Mutating a minibinder against peptide-methionine (S)-S-oxide reductase

The target is peptide-methionine (S)-S-oxide reductase from Chlamydomonadales, or possibly one domain of it.

Target sequence: MPEASFAKLPGVVKTRVGYTGGSRPNPTYESVCAGDGHTEAMRVWFDPAIISYEDLLKQFFREHDPTQKSKCQYKSAVWYHSEAQRTALAAVMKELEGKYRVRLATTVDPAGDWWDAEEYHQKYIEKSMMRRGSAGWW

Starting binder sequence: GEEDEDEELSEEEQEFMKREIRRRARLLEEAARRLGAREPKGELIIPLGRLTKRNFRAIMAILQRLFEALLRAAAQ

The predicted pose of the binder on its target:
């Protein structure tokens, strides 16, 4: 078995599902579905030395229609964590608007309060993964 | 068509697609941990929402790009 340099690799990746973008505290799956102003979102931590924020954004915009205005819970949106991210996001959006001659409807806001999804909801998803087995990665 | 990709998925389809997103994310996290990944420096927040075929593909593509980048770093 190749012992490769796996132990030296950067690229820590974590994800969480939760709610953000609204103003009410303590959102639940039910309140968000009822339109409390929050959006169900995925928070992703990545190593920018391995893949750039700009590349991830281009992938995000490539796979949906960011020109449609949508209800709060379905909107095209990005929440940024720093001025550097805001600048990169703006540049990517400007590039795409120029390339396709469109205006993006994507909302851009600083990252605000984050609320993790209920433990029950996350555990339900975990049970489904176990039933499918571990074979066939990618 | 194009309009079909923006249609809201049924509740069963919503549940299945969110399970698939979570499954891929957990496998990616496990792979990163097993490869000795260090504390992350970047964050991205994107909507999960009520899924359409289009936004489901966007989320899956992001997870795929992260996985491919991890594998490329592992191969070097």
């Amino acid at each position: 078995m190749p012992e490769a340099s796996f132990a030296k690799l950067p690229g820590v990746v974590k994800t969480r599902v939760g709610y953000t973008g609204g103003s009410r505290p303590n959102p639940t799956y039910e309140s968000v579905c009822a339109g409390d102003g929050h959006t169900e979102a995925m928070r992703v931590w990545f190593d920018p030395a391995i893949i750039s924020y700009e590349d991830l954004l281009k992938q995000f915009f490539r796979e949906h229609d960011p020109t449609q205005k949508s209800k709060c819970q379905y909107k095209s949106a990005v929440w940024y964590h720093s001025e550097a991210q805001r600048t990169a996001l703006a540049a990517v959006m400007k590039e795409l608007e120029g390339k396709y001659r469109v205006r993006l409807a994507t909302t851009v806001d600083p990252a605000g309060d984050w609320w993790d999804a209920e433990e029950y909801h996350q555990k339900y998803i975990e049970k489904s993964m176990m039933r499918r087995g571990s074979a066939g990665w990618w | 068509g194009e309009e079909d990709e923006d249609e809201e998925l049924s509740e069963e389809e919503q549940e299945f697609m969110k399970r698939e997103i979570r499954r891929r994310a957990r496998l990616l996290e496990e792979a990163a941990r097993r490869l000795g990944a260090r504390e992350p420096k970047g964050e991205l927040i994107i909507p999960l929402g009520r899924l359409t075929k289009r936004n489901f593909r966007a989320i899956m593509a992001i997870l795929q790009r992260l996985f491919e980048a991890l594998l490329r770093a592992a191969a070097q």

All structures and binding effects described here are computed, not measured.

1. Applied to the starting binder, our first template, Q64H is predicted to be neutral for binding the target. Neither glutamine nor histidine makes a steady target contact from this position in the binder's third helix, which probably explains why the exchange matters so little. The template keeps Gln64.

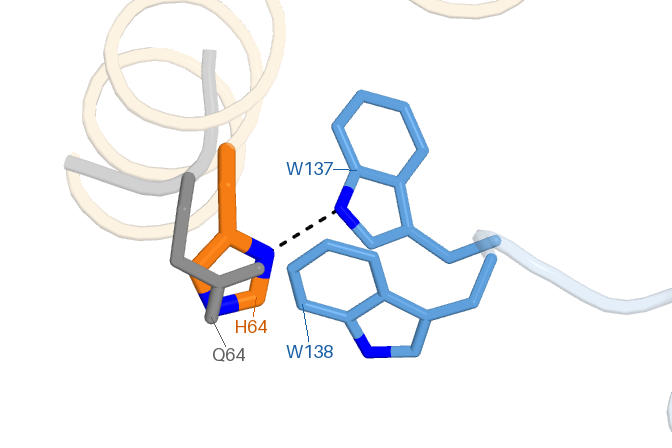
Q64H is shown with target Trp137 and Trp138, with the old side chain in gray, the new one in orange and target residues in blue. Here and below, any dashes link polar atoms that lie close in one sampled model; the text goes by what most predictions agree on, which may be fewer bonds.

2. The variant with R24Y and A74P is assessed next, and its predicted binding is on par with the template's. Binder Arg24, in the second helix, only grazes target Trp137 and Trp138, while binder Ala74, in the third, rests on target Leu9. Neither replacement holds a steady contact, so these interactions appear dispensable. The template is unchanged.

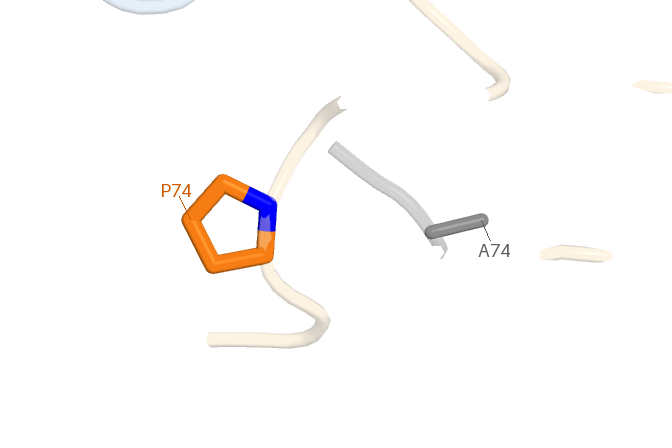
A74P is shown with the old binder laid onto the new pose and no target residue close enough to draw.

3. Modelled binding with P40A, G42E and I45T improves greatly. In the binder's strand, Ile45 only packs against the target, whereas Thr45 hydrogen-bonds to target Arg43 and His81 and pairs its backbone with target Trp79. A small hydroxyl side chain plausibly suits this partly polar site. Binder Glu42 keeps the glycine's backbone bond to target Phe46, adding packing against target Phe46 and Pro48 and a hydrogen bond to target Gln85. In the preceding loop, Ala40 retains the proline's contacts and adds target Val13. No single mutation can be credited, and all three enter the template.

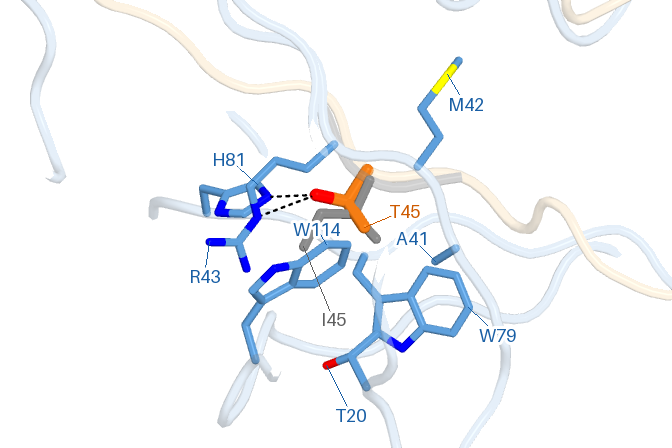
I45T is shown with target residues including Arg43, Trp79, His81 and Trp114.

4. Following A61I, the binder is predicted to bind much more weakly. Ala61, in its third helix, lies against target Gln59, and isoleucine also reaches target Glu63. A bulky, branched hydrocarbon may fit poorly against these polar residues, so an added contact need not help. The template keeps Ala61.

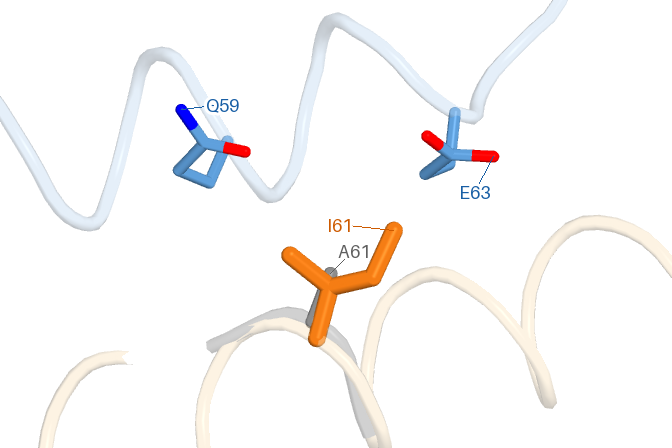
A61I is shown beside target Gln59 and Glu63.

5. Compared with the template, the binder carrying S10D, A40P and R57L shows a large loss of predicted affinity. Binder Arg57, in the third helix, forms a salt bridge with target Glu63 that uncharged leucine cannot replace. Restoring proline at binder position 40 gives up target Val13, while loop position 10 has no steady contact either way. Either lost interaction could contribute, and the variant is dropped.

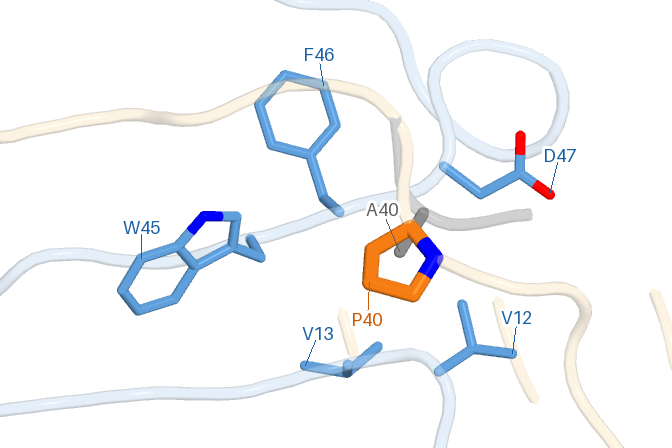
A40P is shown with target Val12, Val13, Trp45, Phe46 and Asp47.

6. Applied together, R19E and E43L are predicted to be strongly detrimental to binding. In the binder's strand, Leu43 still lies against target Trp45 and His81, but loses the glutamate's hydrogen bonds to them and its salt bridge with target Arg43. In the second helix, binder Arg19 sits near the like-charged target Arg132, and Glu19 has no steady partner. The lost polar bonds are one possible cause, but the two mutations are not tested separately. Neither is kept.

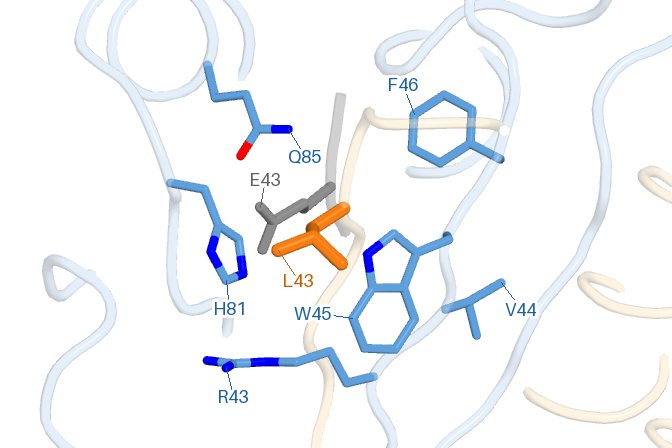
E43L is shown with target residues including Arg43, Trp45, His81 and Gln85.

7. Next comes the variant with E29K, E42K and L70Y, whose computed binding is far weaker than the template's. Binder Glu29, in the second helix, hydrogen-bonds to target Thr15, and binder Glu42 to target Gln85, while Leu70 in the third helix only brushes target Ile50. The variant cannot be placed reliably on the target, so its contacts are unknown. Reversing two interface charges is a plausible cause, and the template stays.

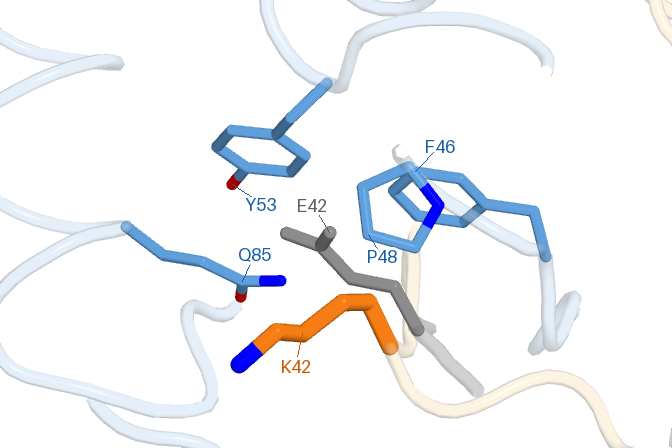
E42K is shown with target Phe46, Pro48, Tyr53 and Gln85.

8. Predicted binding with E39K, E42D and I46M worsens sharply. Binder loop position 39 only skims the target with either charge. In the strand, Asp42 keeps the hydrogen bonds to target Phe46 and Gln85 but no longer packs against the latter, and Met46, like isoleucine, pairs with target Met42 and touches target Phe60. These small differences do not readily explain so large a loss. The variant is set aside.

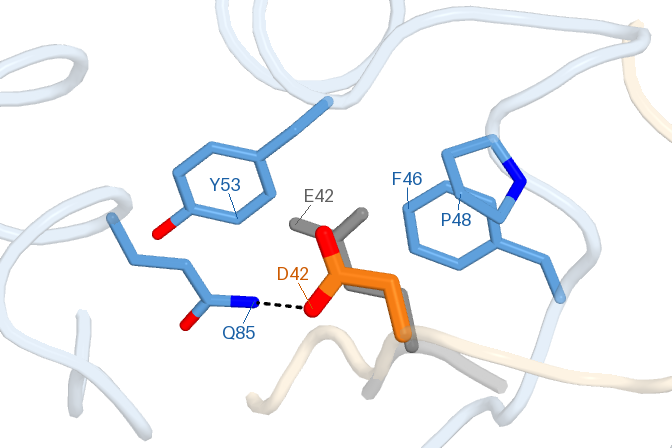
E42D is shown with target Phe46, Pro48, Tyr53 and Gln85.

9. Following E12I, G49R and R65Y, the binder is expected to bind much more weakly. In the loop after its strand, Arg49 keeps the glycine's backbone bond to target Glu40 and adds bonds to the backbone of target Val32 and His38. In the third helix, Tyr65 trades the arginine's hydrogen bond to target Gln59 for packing against target Ile51 and Gln59. Binder position 12 has no steady contact before or after. Loop strain or the lost bond may outweigh the gains, and the template stands.

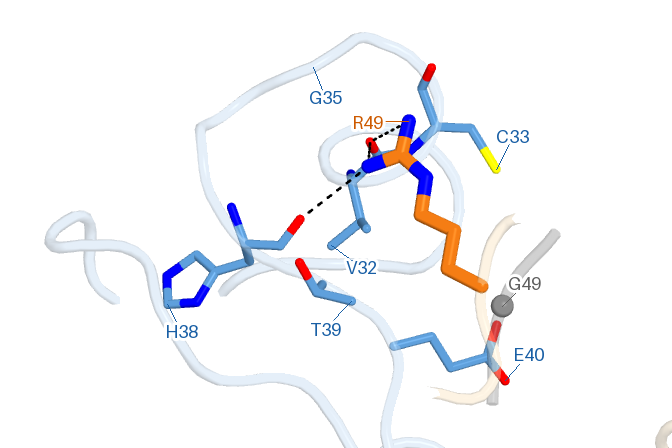
G49R is shown with target residues including Val32, His38, Thr39 and Glu40.

10. Relative to the template, the binder carrying E20Y, L44W and I46M shows a large loss of modelled affinity. Binder Leu44, in the strand, nestles among target Phe46, Tyr53 and Leu56, and tryptophan extends to target Leu57 and Phe60. Binder position 46 shifts its packing from target Phe60 to Met42, while position 20, previously free, just grazes target Trp138. Tryptophan may overfill the pocket, although I46M, shared with variant 8, is also suspect. None is adopted.

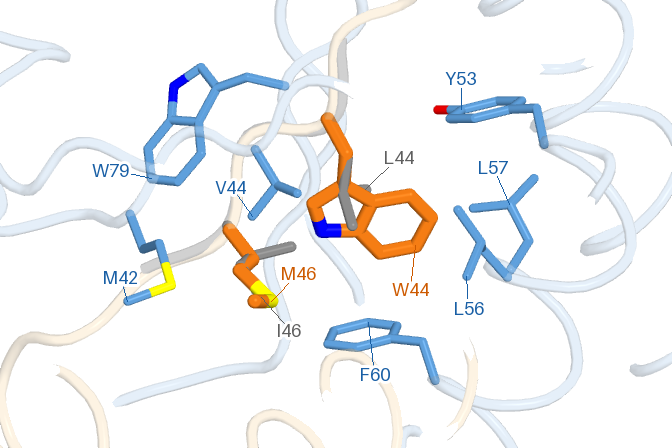
L44W and I46M are shown with target residues including Met42, Tyr53, Leu56, Leu57 and Phe60.

11. Applied to the template, R22Y is predicted to be neutral for binding. Binder Arg22, in the second helix, hydrogen-bonds to target Thr15 and forms a salt bridge with target Glu118, but sits near the positive target Arg16. Tyrosine instead packs against target Val17 and Ile125. Nonpolar contact and relief of repulsion seem to balance the lost bonds. The template keeps Arg22.

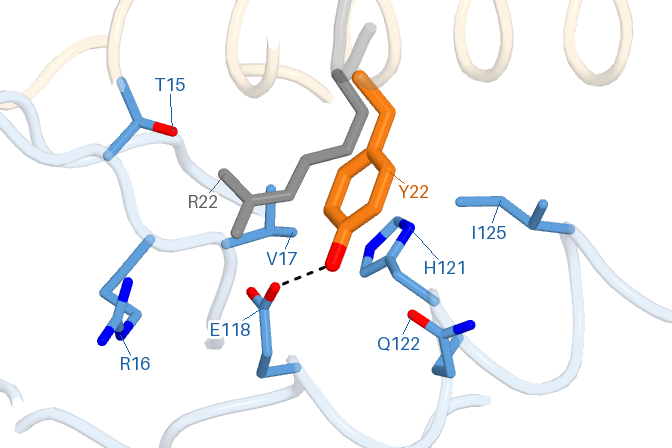
R22Y is shown with target residues including Thr15, Arg16, Val17, Glu118 and Ile125.

12. The A25M variant is assessed here, and its predicted binding is stronger than the template's. Ala25, in the binder's second helix, reaches only target Thr15, whereas methionine also lies against target Arg16, Val17 and Met42. Its long, flexible side chain probably fills space that alanine leaves empty. Met25 joins the template.

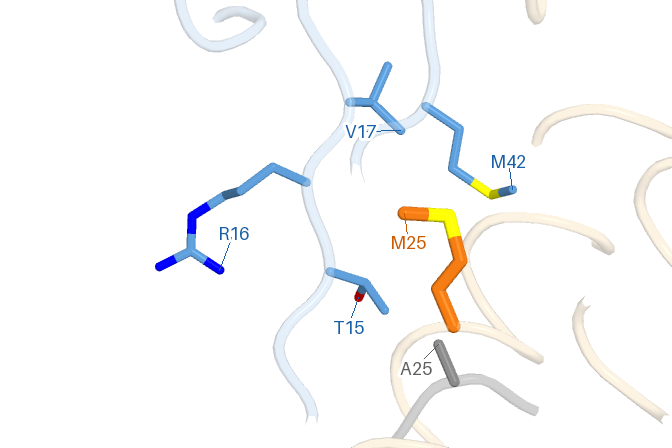
A25M is shown with target Thr15, Arg16, Val17 and Met42.

13. Computed binding with A40L worsens greatly. In the current template, binder Ala40 rests on target Trp45 and Phe46, and leucine adds target Gly11, Val12 and Val13. However, binder Leu44 loses contact with target Tyr53, suggesting that extra bulk in the loop disturbs the seating of the adjoining strand. The template keeps Ala40.

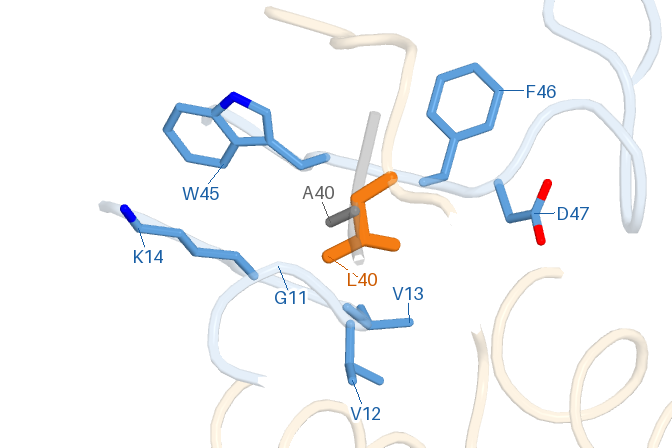
A40L is shown with target residues including Gly11, Val12, Val13, Trp45 and Phe46.

14. Following R50K, the binder is predicted to bind about as strongly as before. Its loop residue Arg50 lightly brushes target Gln73 and Tyr74, and lysine brushes only the latter. With the charge preserved and so little contact at stake, a neutral result is reasonable. The template keeps Arg50.

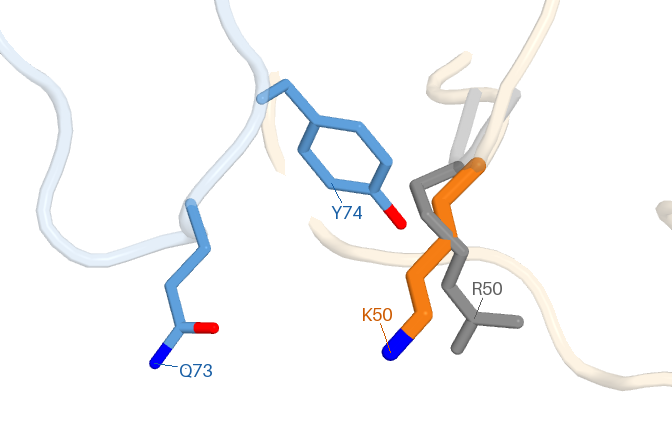
R50K is shown with target Gln73 and Tyr74.

15. Compared with the template, the binder carrying G49A shows essentially no change in predicted affinity. Binder Gly49 makes a backbone hydrogen bond with target Glu40, whereas alanine only skims target Thr39 and Glu40. That bond appears expendable, perhaps because binder Leu48 also pairs with target Glu40. The template keeps Gly49.

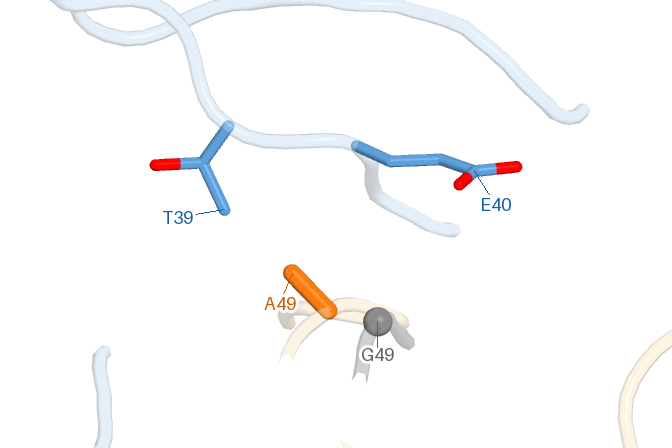
G49A is shown with target Thr39 and Glu40.

16. Applied together, A37I and E43V are predicted to be beneficial for binding. Binder Ala37, in the loop before the strand, has no steady contact, but isoleucine reaches the hydrophobic target residues Val13 and Ile50. Binder Val43 gives up the glutamate's salt bridge and side-chain hydrogen bonds while packing against target Arg43, Trp45 and His81. Those bonds are thus not essential, and their loss alone is an incomplete explanation for variant 6. Valine's preference for strands may help, or the isoleucine may offset a cost. Both mutations are kept.

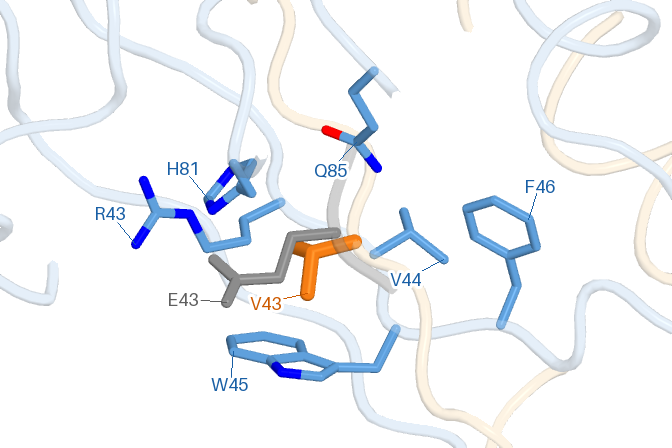
E43V is shown with target residues including Arg43, Trp45, His81 and Gln85.

Variant 16 is the best design overall, with far better predicted binding than the starting binder. It carries A25M, A37I, P40A, G42E, E43V and I45T.

Final binder sequence: GEEDEDEELSEEEQEFMKREIRRRMRLLEEAARRLGIREAKEVLTIPLGRLTKRNFRAIMAILQRLFEALLRAAAQ

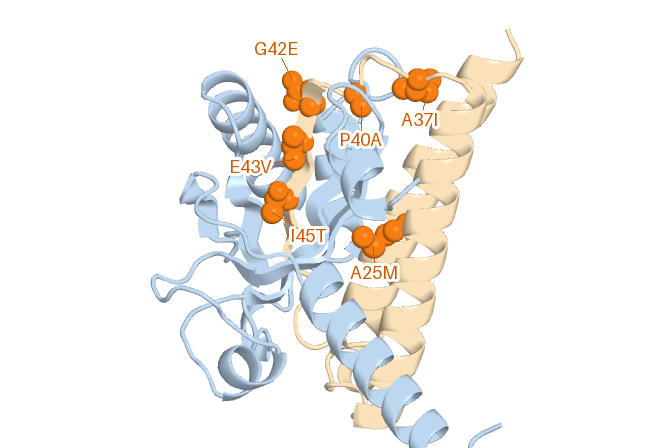
The whole final complex is shown with the target in pale blue, the binder in pale orange and the side chains that differ from the start as orange spheres.

Against this target, the predictions favor a binder whose residues 41 to 48 make backbone hydrogen bonds with target Glu40, Met42, Val44 and Phe46. Along that stretch of the binder, they favor medium-sized hydrophobic side chains at Leu44 and Ile46, with hydrogen-bonding ones at Glu42 and Thr45, although these were only varied in combinations. Binder position 43 can do without a charge.

The predictions also favor hydrophobic side chains where there seems to be room: most clearly binder Met25, reaching target Val17 and Met42, and possibly binder Ile37, against target Val13 and Ile50. Binder Glu29 supplies hydrogen bonds to target Thr15, while binder Ile62 and Leu66 cover the nonpolar surface around target Leu56.

They disfavor replacing binder Ala40 or Ala61 with a bulky aliphatic residue, even though it adds contacts. Less certainly, because other mutations came along, they argue against reversing the charges of binder Glu29 and Glu42, removing the salt bridge of binder Arg57, or placing tryptophan at binder position 44 or methionine at 46.